# Redesigning a minibinder against a putative pre-16S rRNA nuclease

A tryptophan near the end of a helix is the landmark of this site on a putative pre-16S rRNA nuclease from Planctomycetota. The binder is a helical miniprotein of 63 residues.

Target sequence: MTGRQAARWLAIDPGDKRIGVAAGSMPEGLAGPVDVVDAKPFDKAVARIIQLAAEYGAQGIVVGWPLNMDDTEGPQALDARKLAQTIAWACDLDVRLWDERLSSFTADQALKGTLTRQKRRARQDALAAAAILQDFFARNGAATAERIAKPR

Starting binder: MSEISRIFRERYKENPDMDPAIVAAAFLARMESLKAEGKIDKSDGEIYKEKLEFVKWLDEINQ

The two are predicted to dock like this:
Amino acid sequence: MTGRQAARWLAIDPGDKRIGVAAGSMPEGLAGPVDVVDAKPFDKAVARIIQLAAEYGAQGIVVGWPLNMDDTEGPQALDARKLAQTIAWACDLDVRLWDERLSSFTADQALKGTLTRQKRRARQDALAAAAILQDFFARNGAATAERIAKPR
Amino acid sequence: MSEISRIFRERYKENPDMDPAIVAAAFLARMESLKAEGKIDKSDGEIYKEKLEFVKWLDEINQ
């Protein structure tokens, strides 16, 4: 008889070519990198994210939301919203947007010393997703994050 | 018509302001994820054909 106190989440850090993926759960509040997914073609990227969510038993998905400095949605933030909307239409999970500006900065700083650009970029994407999820847990994201409306 | 297609058509009718491109992408992604999980037994070609029929329906309902 398992309680419902822990909630499992996947986080994604969307990019033009690659999407970093991380997973974690409450109440532990710890996130770790899981995978890096090709961003194109778009439908296959979404399918892979849903598959990973199922594999990890996730009940929710956090999508990184790269807002402009004035808190408006630029092209990258609108693309993140479109991705989140597509996921929410494709599955029954709780889908949230999470402001990644501070989280991405922290992960990027930690990785700037890596030697190979190719190796650094792949690991950076998954670690960036983990940082998003870690911040989401630390700041009570399940209660505060913008929720993507599900189809009625 | 598959069960997933029926569900998505009903959802779209309840949410007609949603971008049809998003709805079509979500349909294909759902079918592909279910295949990967072993929950449907369809070829990639069969799934693509169902997506094309769904897109045709989206075009018709938005005339």

All structures and binding effects here are predictions, presumably sensible but not measured.

The tryptophan is target W89, surrounded by the binder's first helix, the following loop and the start of the second helix. That second helix continues across target F42, D43, K44, A47 and I50. Changes are always to the binder, and each design is compared with the baseline, the best design so far.

## V23->A and K51->Q

Binder V23 packs against target W89, while binder K51, in the third helix, only grazes target D43. With both changed, predicted binding is reduced. A23 still reaches W89, but Q51 has no stable contact, and binder E32 now lies near the like-charged D43. Thinner packing or poorer charge balance could be responsible.

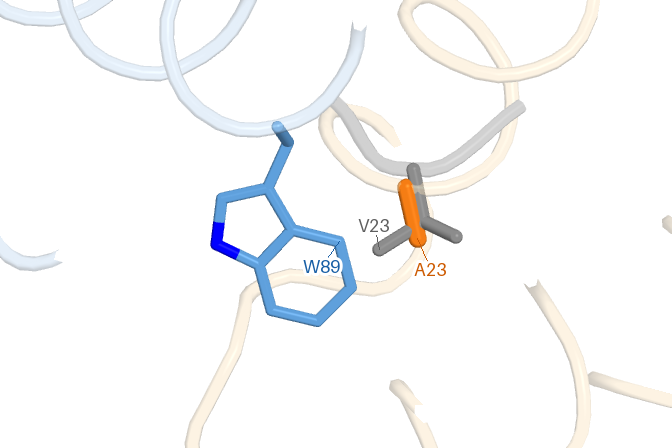
V23->A beside target W89, with the old side chain gray, the new one orange and target residues blue. The close-ups each come from a single predicted structure, whose polar contacts are dashed; the text counts only contacts that most of the models share.

## F8->E, E32->K and S33->A

F8 rests on target W89, E32 forms a salt bridge with target K44, and S33 lies against target A47 and I50. Changing all three is predicted to destabilize the complex. E8 hydrogen-bonds to W89, K32 pairs with target D43, and A33 keeps the serine's contacts. Losing the aromatic packing on the tryptophan is a plausible cost.

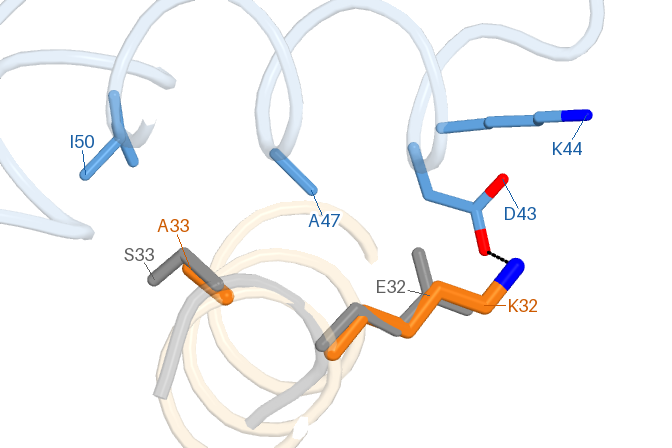
E32->K and S33->A with target D43, K44, A47 and I50.

## A25->T, R30->M and A36->N

In the second helix, A25 touches target F42, R30 touches target A90, and A36 brushes target Q51. Predicted binding is greatly reduced in this design. T25 adds target D43 and T86, M30 stays on A90, and N36 has no stable partner. Binder A29 and S33 lose target A47 and I50 respectively, and the K44 salt bridge breaks, suggesting that the helix sits less well.

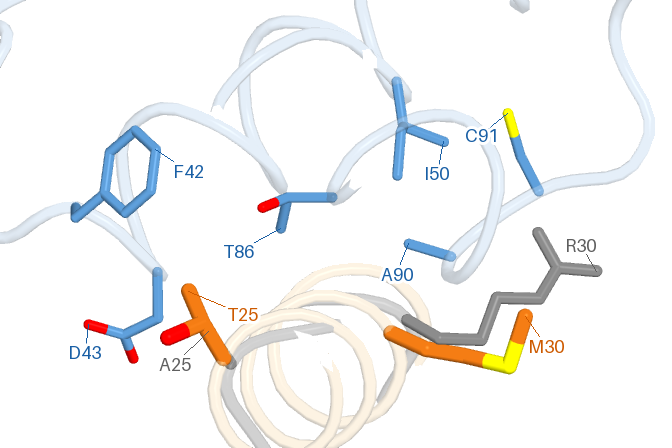
A25->T and R30->M with target F42, D43, I50, T86 and A90.

## R11->M, N15->L and E37->W

R11 and N15 both pack on target W89 and P151, and R11 also bonds to the W89 backbone and pairs with target D92. E37 skims target I50, Q51 and A54. Predicted binding is reduced by the three substitutions. M11 and L15 keep the packing, and W37 reaches A54, but the arginine's polar bonds go. The second helix again loses contacts with target A47 and I50, which may matter as much.

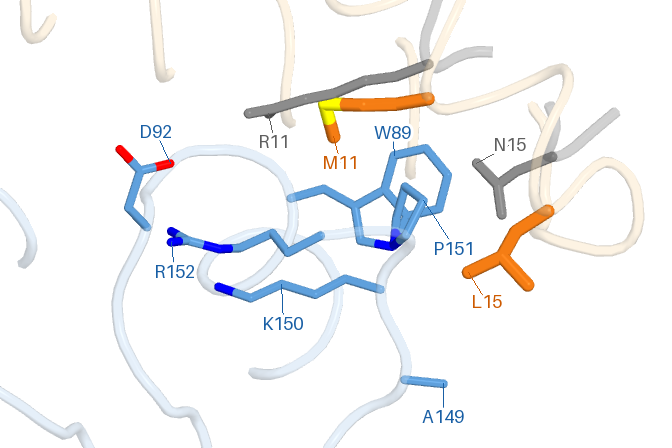
N15->L and R11->M with target W89, D92, P151 and R152.

## E14->R and S33->A

E14, late in the first helix, hardly meets target R152, and S33 sits on target A47 and I50. Here predicted binding is improved, and both changes enter the baseline. R14 packs against R152 and forms hydrogen bonds involving the backbone of each, which may secure the target's C-terminus despite the like charges. A33 keeps its contacts, and alanine suits both a helix and a nonpolar patch. The E32 salt bridge to target K44 lapses.

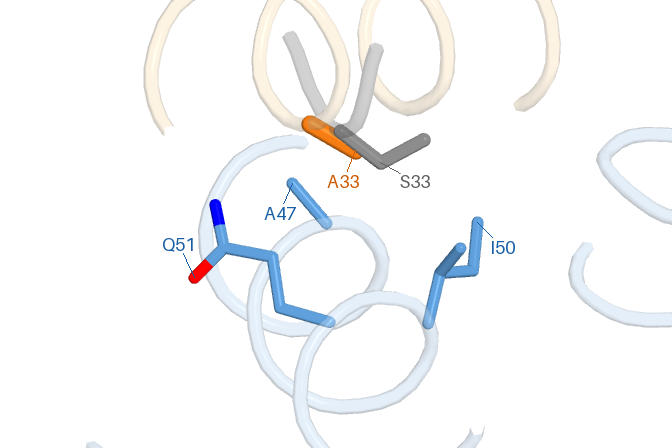
S33->A with target A47, I50 and Q51.

## A25->L, E32->P and E37->S

A25 packs on target F42, whereas E32 and E37 now make only glancing contacts. The changes are predicted to destabilize the complex severely, and no reliable pose emerges. Proline within a helix removes a backbone hydrogen bond, so P32 is a natural suspect, though L25 could also crowd F42.

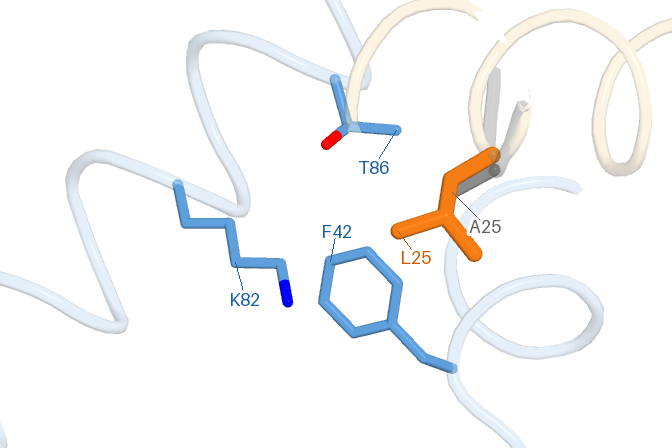
A25->L with target F42, K82 and T86.

## R11->T, M18->R and E32->D

R11 contacts target W89 and P151, M18 lies on W89 from the loop, and E32 is marginal. Predicted binding is sharply reduced, with the binder's placement uncertain. Threonine may be too short to reach P151, and both threonine and aspartate favor helices less than the residues they replace, but no contacts are available to test these ideas.

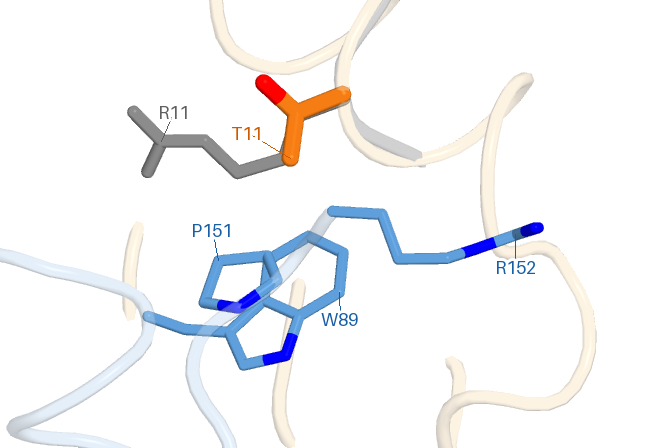
R11->T laid onto the earlier design's pose, with target W89, P151 and R152.

## R14->D and M18->L

R14 hydrogen-bonds with target R152, and M18 packs on target W89. This pair is predicted to destabilize the complex strongly. L18 still meets W89, but D14 scarcely reaches R152, and binder R11, Y12 and N15 each lose a contact. An opposite charge facing R152 appears to be no substitute for the backbone bonds, although the leucine may contribute.

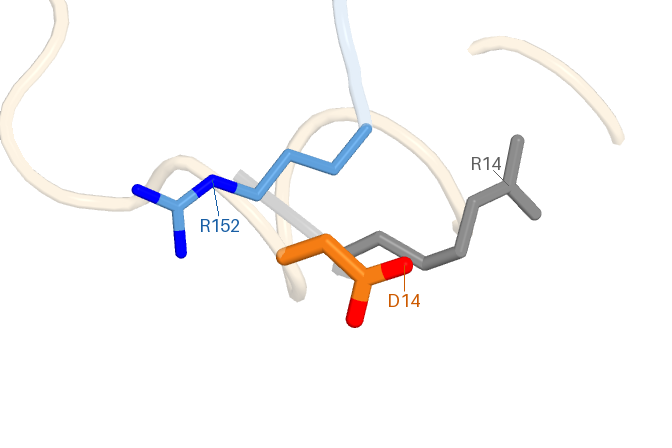
R14->D beside target R152.

## F8->Y, A25->T and E32->R

F8 packs on target W89, A25 packs on target F42, and E32 hovers near target D43 and K44. Predicted binding is improved, making this the new baseline. Y8 keeps the aromatic packing and hydrogen-bonds to the backbone of target W89 and A90. T25 spans F42, D43 and T86, while R32 forms a salt bridge with D43 despite the nearby K44. Each could help, though T25 earlier accompanied a large predicted loss and is no guarantee on its own.

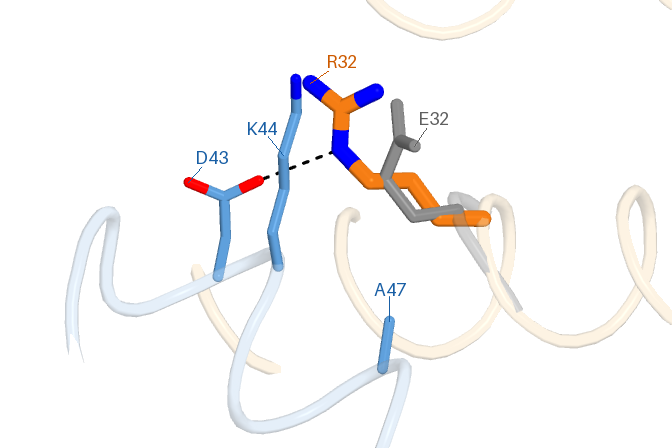
E32->R with target D43, K44 and A47.

## Y8->M, V23->F and A29->M

Y8 and V23 both contact target W89, and A29 fits against target V46 and A47. With these replaced, predicted binding is drastically reduced and the model cannot place the binder with confidence. Methionine lacks the tyrosine's hydroxyl, and the larger side chains at 23 and 29 probably hold the second helix away from the target.

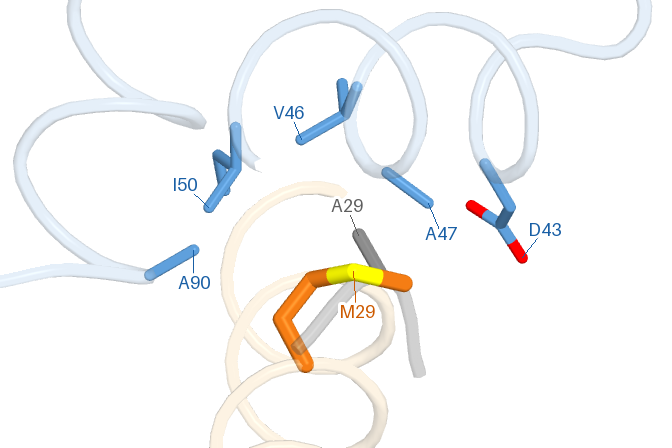
A29->M with target D43, V46, A47, I50 and A90.

## A26->F, R30->V and R32->D

A26 nestles against target W89 and A90, R30 lightly touches target I50 and A90, and R32 pairs with target D43. This design is predicted to destabilize the complex greatly, leaving no dependable pose. There is probably no room for a ring at 26, and D32 would bring a negative charge toward D43.

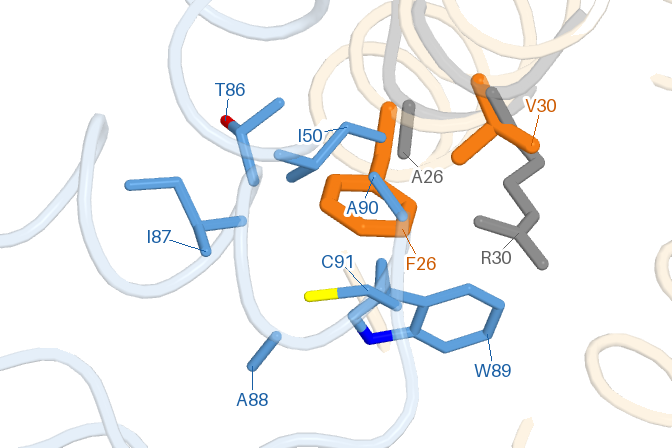
A26->F and R30->V laid onto the earlier design's pose, with target I50, T86, W89 and A90.

## R11->M and A33->Q

R11 bonds to the target W89 backbone and packs on W89 and P151, while A33 touches target I50. Predicted binding is much reduced. M11 retains the packing without the bond, Q33 stays on I50, and binder Y8 loses its bond to target A90. Glutamine may fit this nonpolar spot poorly, but the modest contact changes do not explain so large a drop.

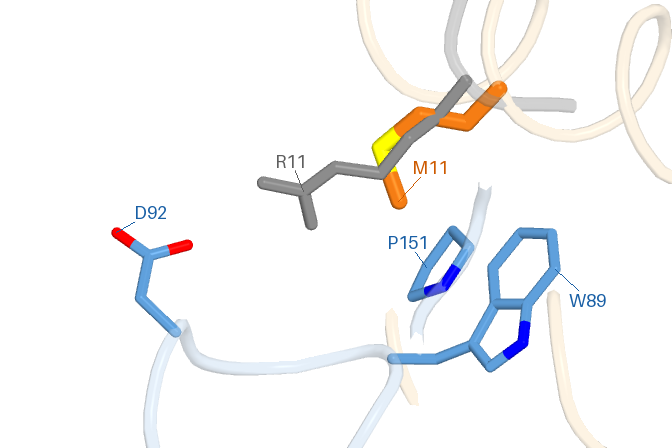
R11->M with target W89, D92 and P151.

## L28->E and E37->N

L28 lies against target D43, and E37 is at the fringe near target Q51 and A54. Together the changes are predicted to destabilize the complex. N37 stays peripheral, whereas E28 puts a carboxylate beside that of D43, so repulsion is the likelier cause.

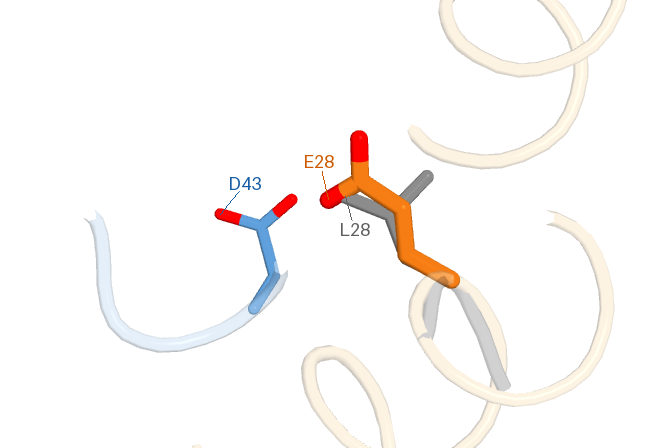
L28->E beside target D43.

## R11->M, E37->M and F54->L

R11 still holds target W89 and P151, E37 skims target Q51 and its neighbors, and binder F54, in the third helix, has no stable target contact. Predicted binding is improved, and all three changes carry forward. M11 packs on P151, M37 packs on Q51, and L54 stays out of the interface.

Binder Y8 and N15 loosen around W89, but I22 gains it, M18 gains P151, and R30 bonds to the target A90 backbone. Since M11 also appears in designs with reduced predicted binding, the benefit may come from M37, from L54 acting within the binder, or from the combination.

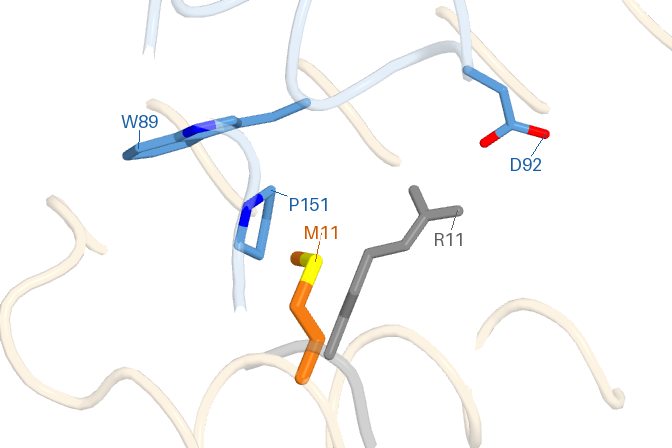
R11->M with target W89, D92 and P151.

## R14->G, V23->P and A29->N

R14 bonds with target R152, V23 touches target W89, and A29 sits on target V46 and A47. The result is a large reduction in predicted binding. P23 keeps W89, and N29 even adds hydrogen bonds to the backbone of target D43 and A47. However, G14 loses contact, and binder N15 and M18 leave target P151. Release of the target's tail and the helix-weakening glycine and proline are likely costs.

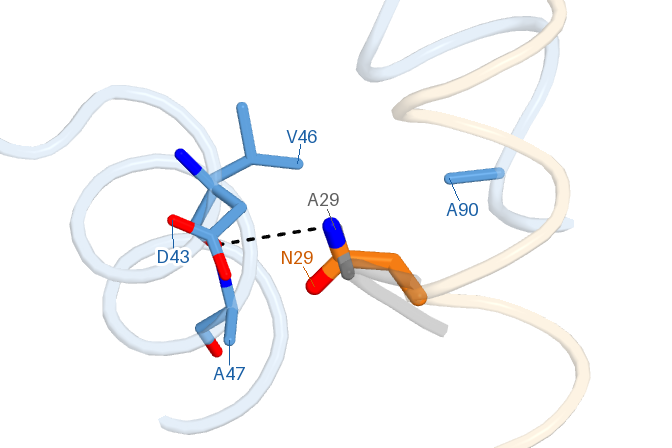
A29->N with target D43, V46, A47 and A90.

## N15->W, T25->Y and L28->Y

N15 packs on target P151 and hydrogen-bonds to R152, T25 contacts target F42, D43 and T86, and L28 touches D43. Introducing three aromatics is predicted to destabilize the complex severely, and no trustworthy arrangement is found. The rings may be too bulky, and tryptophan is unlikely to reproduce the asparagine's bonds.

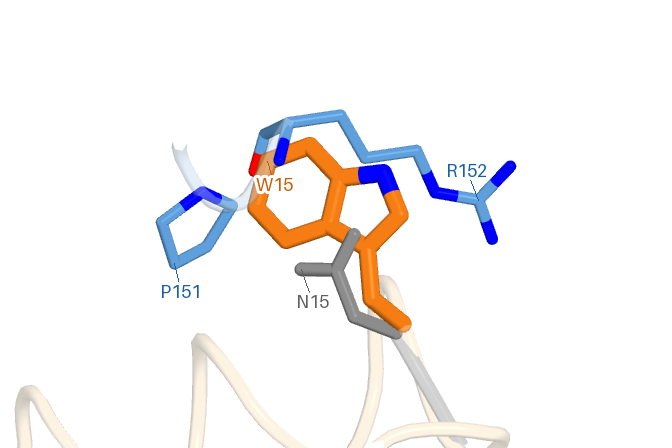
N15->W laid onto the earlier design's pose, with target P151 and R152.

## I22->V and R30->Y

I22 packs on target K82, T86 and W89. R30 packs on target A90, bonds to its backbone and forms a salt bridge with target D92. Predicted binding is heavily reduced on changing them. V22 trades W89 for target Q85, and Y30 keeps only the A90 packing. Every replacement of R30 so far accompanies a large predicted loss, hinting that the arginine matters, although it never changes alone.

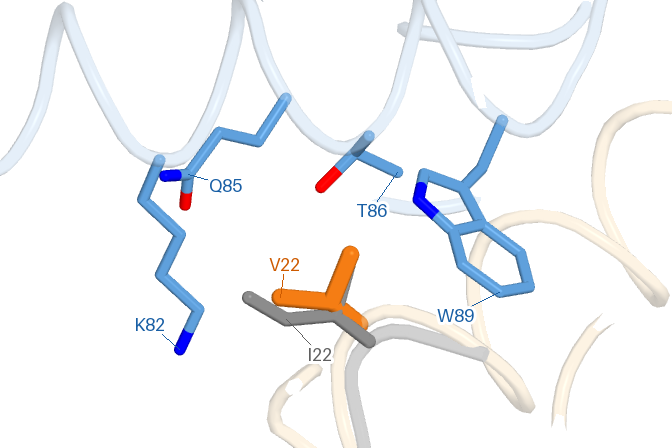
I22->V with target K82, Q85, T86 and W89.

## M18->E and R32->Y

M18 packs on target W89 and P151, and R32 pairs with target D43. Predicted binding is essentially unchanged, so the baseline stays. E18 packs on W89 and hydrogen-bonds to it, while Y32 gives up the salt bridge and lies against target K44. Binder Y8, M11 and N15 regain packing on W89, perhaps offsetting contacts lost by I22 and R30.

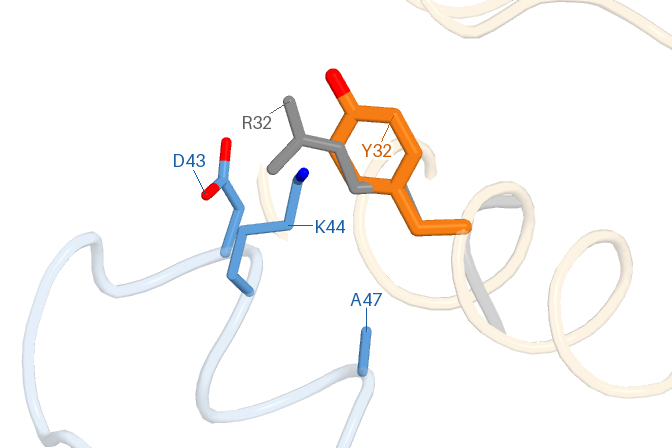
R32->Y with target D43, K44 and A47.

## The best design

The best design combines F8->Y, R11->M, E14->R, A25->T, E32->R, S33->A, E37->M and F54->L. Its predicted binding is greatly improved over the start, and its interface is modelled with confidence.

Final binder: MSEISRIYREMYKRNPDMDPAIVATAFLARMRALKAMGKIDKSDGEIYKEKLELVKWLDEINQ

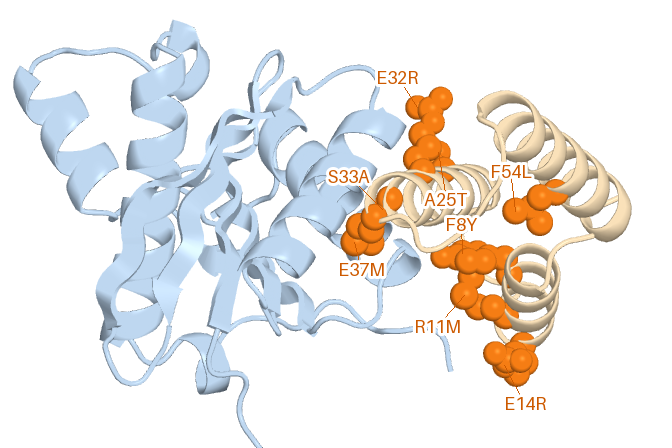
The whole final complex, with the target pale blue, the binder pale orange and side chains that differ from the start as orange spheres.

## What this target wants

The changes come in groups, so individual preferences remain inferences. The predictions favor surrounding target W89 with binder M18, I22, V23 and A26, with tyrosine at 8 bonding to its backbone. At the target's tail they favor R14 and N15 for hydrogen bonds to R152. A long side chain at 11 covers P151, with methionine succeeding only in one combination.

Along the second helix, the predictions favor alanine at 26, 29 and 33, facing target A90, V46, A47 and I50, and nothing larger than threonine at 25. They also favor arginine at 30, near target A90 and D92. Beside target D43, leucine suits 28 and arginine suits 32, although that salt bridge appears replaceable. Methionine at 37 extends the packing to target Q51.

They disfavor bulk at the closely packed positions, added negative charge beside D43, proline or glycine in the contact helices, and changes that let go of the target's tail.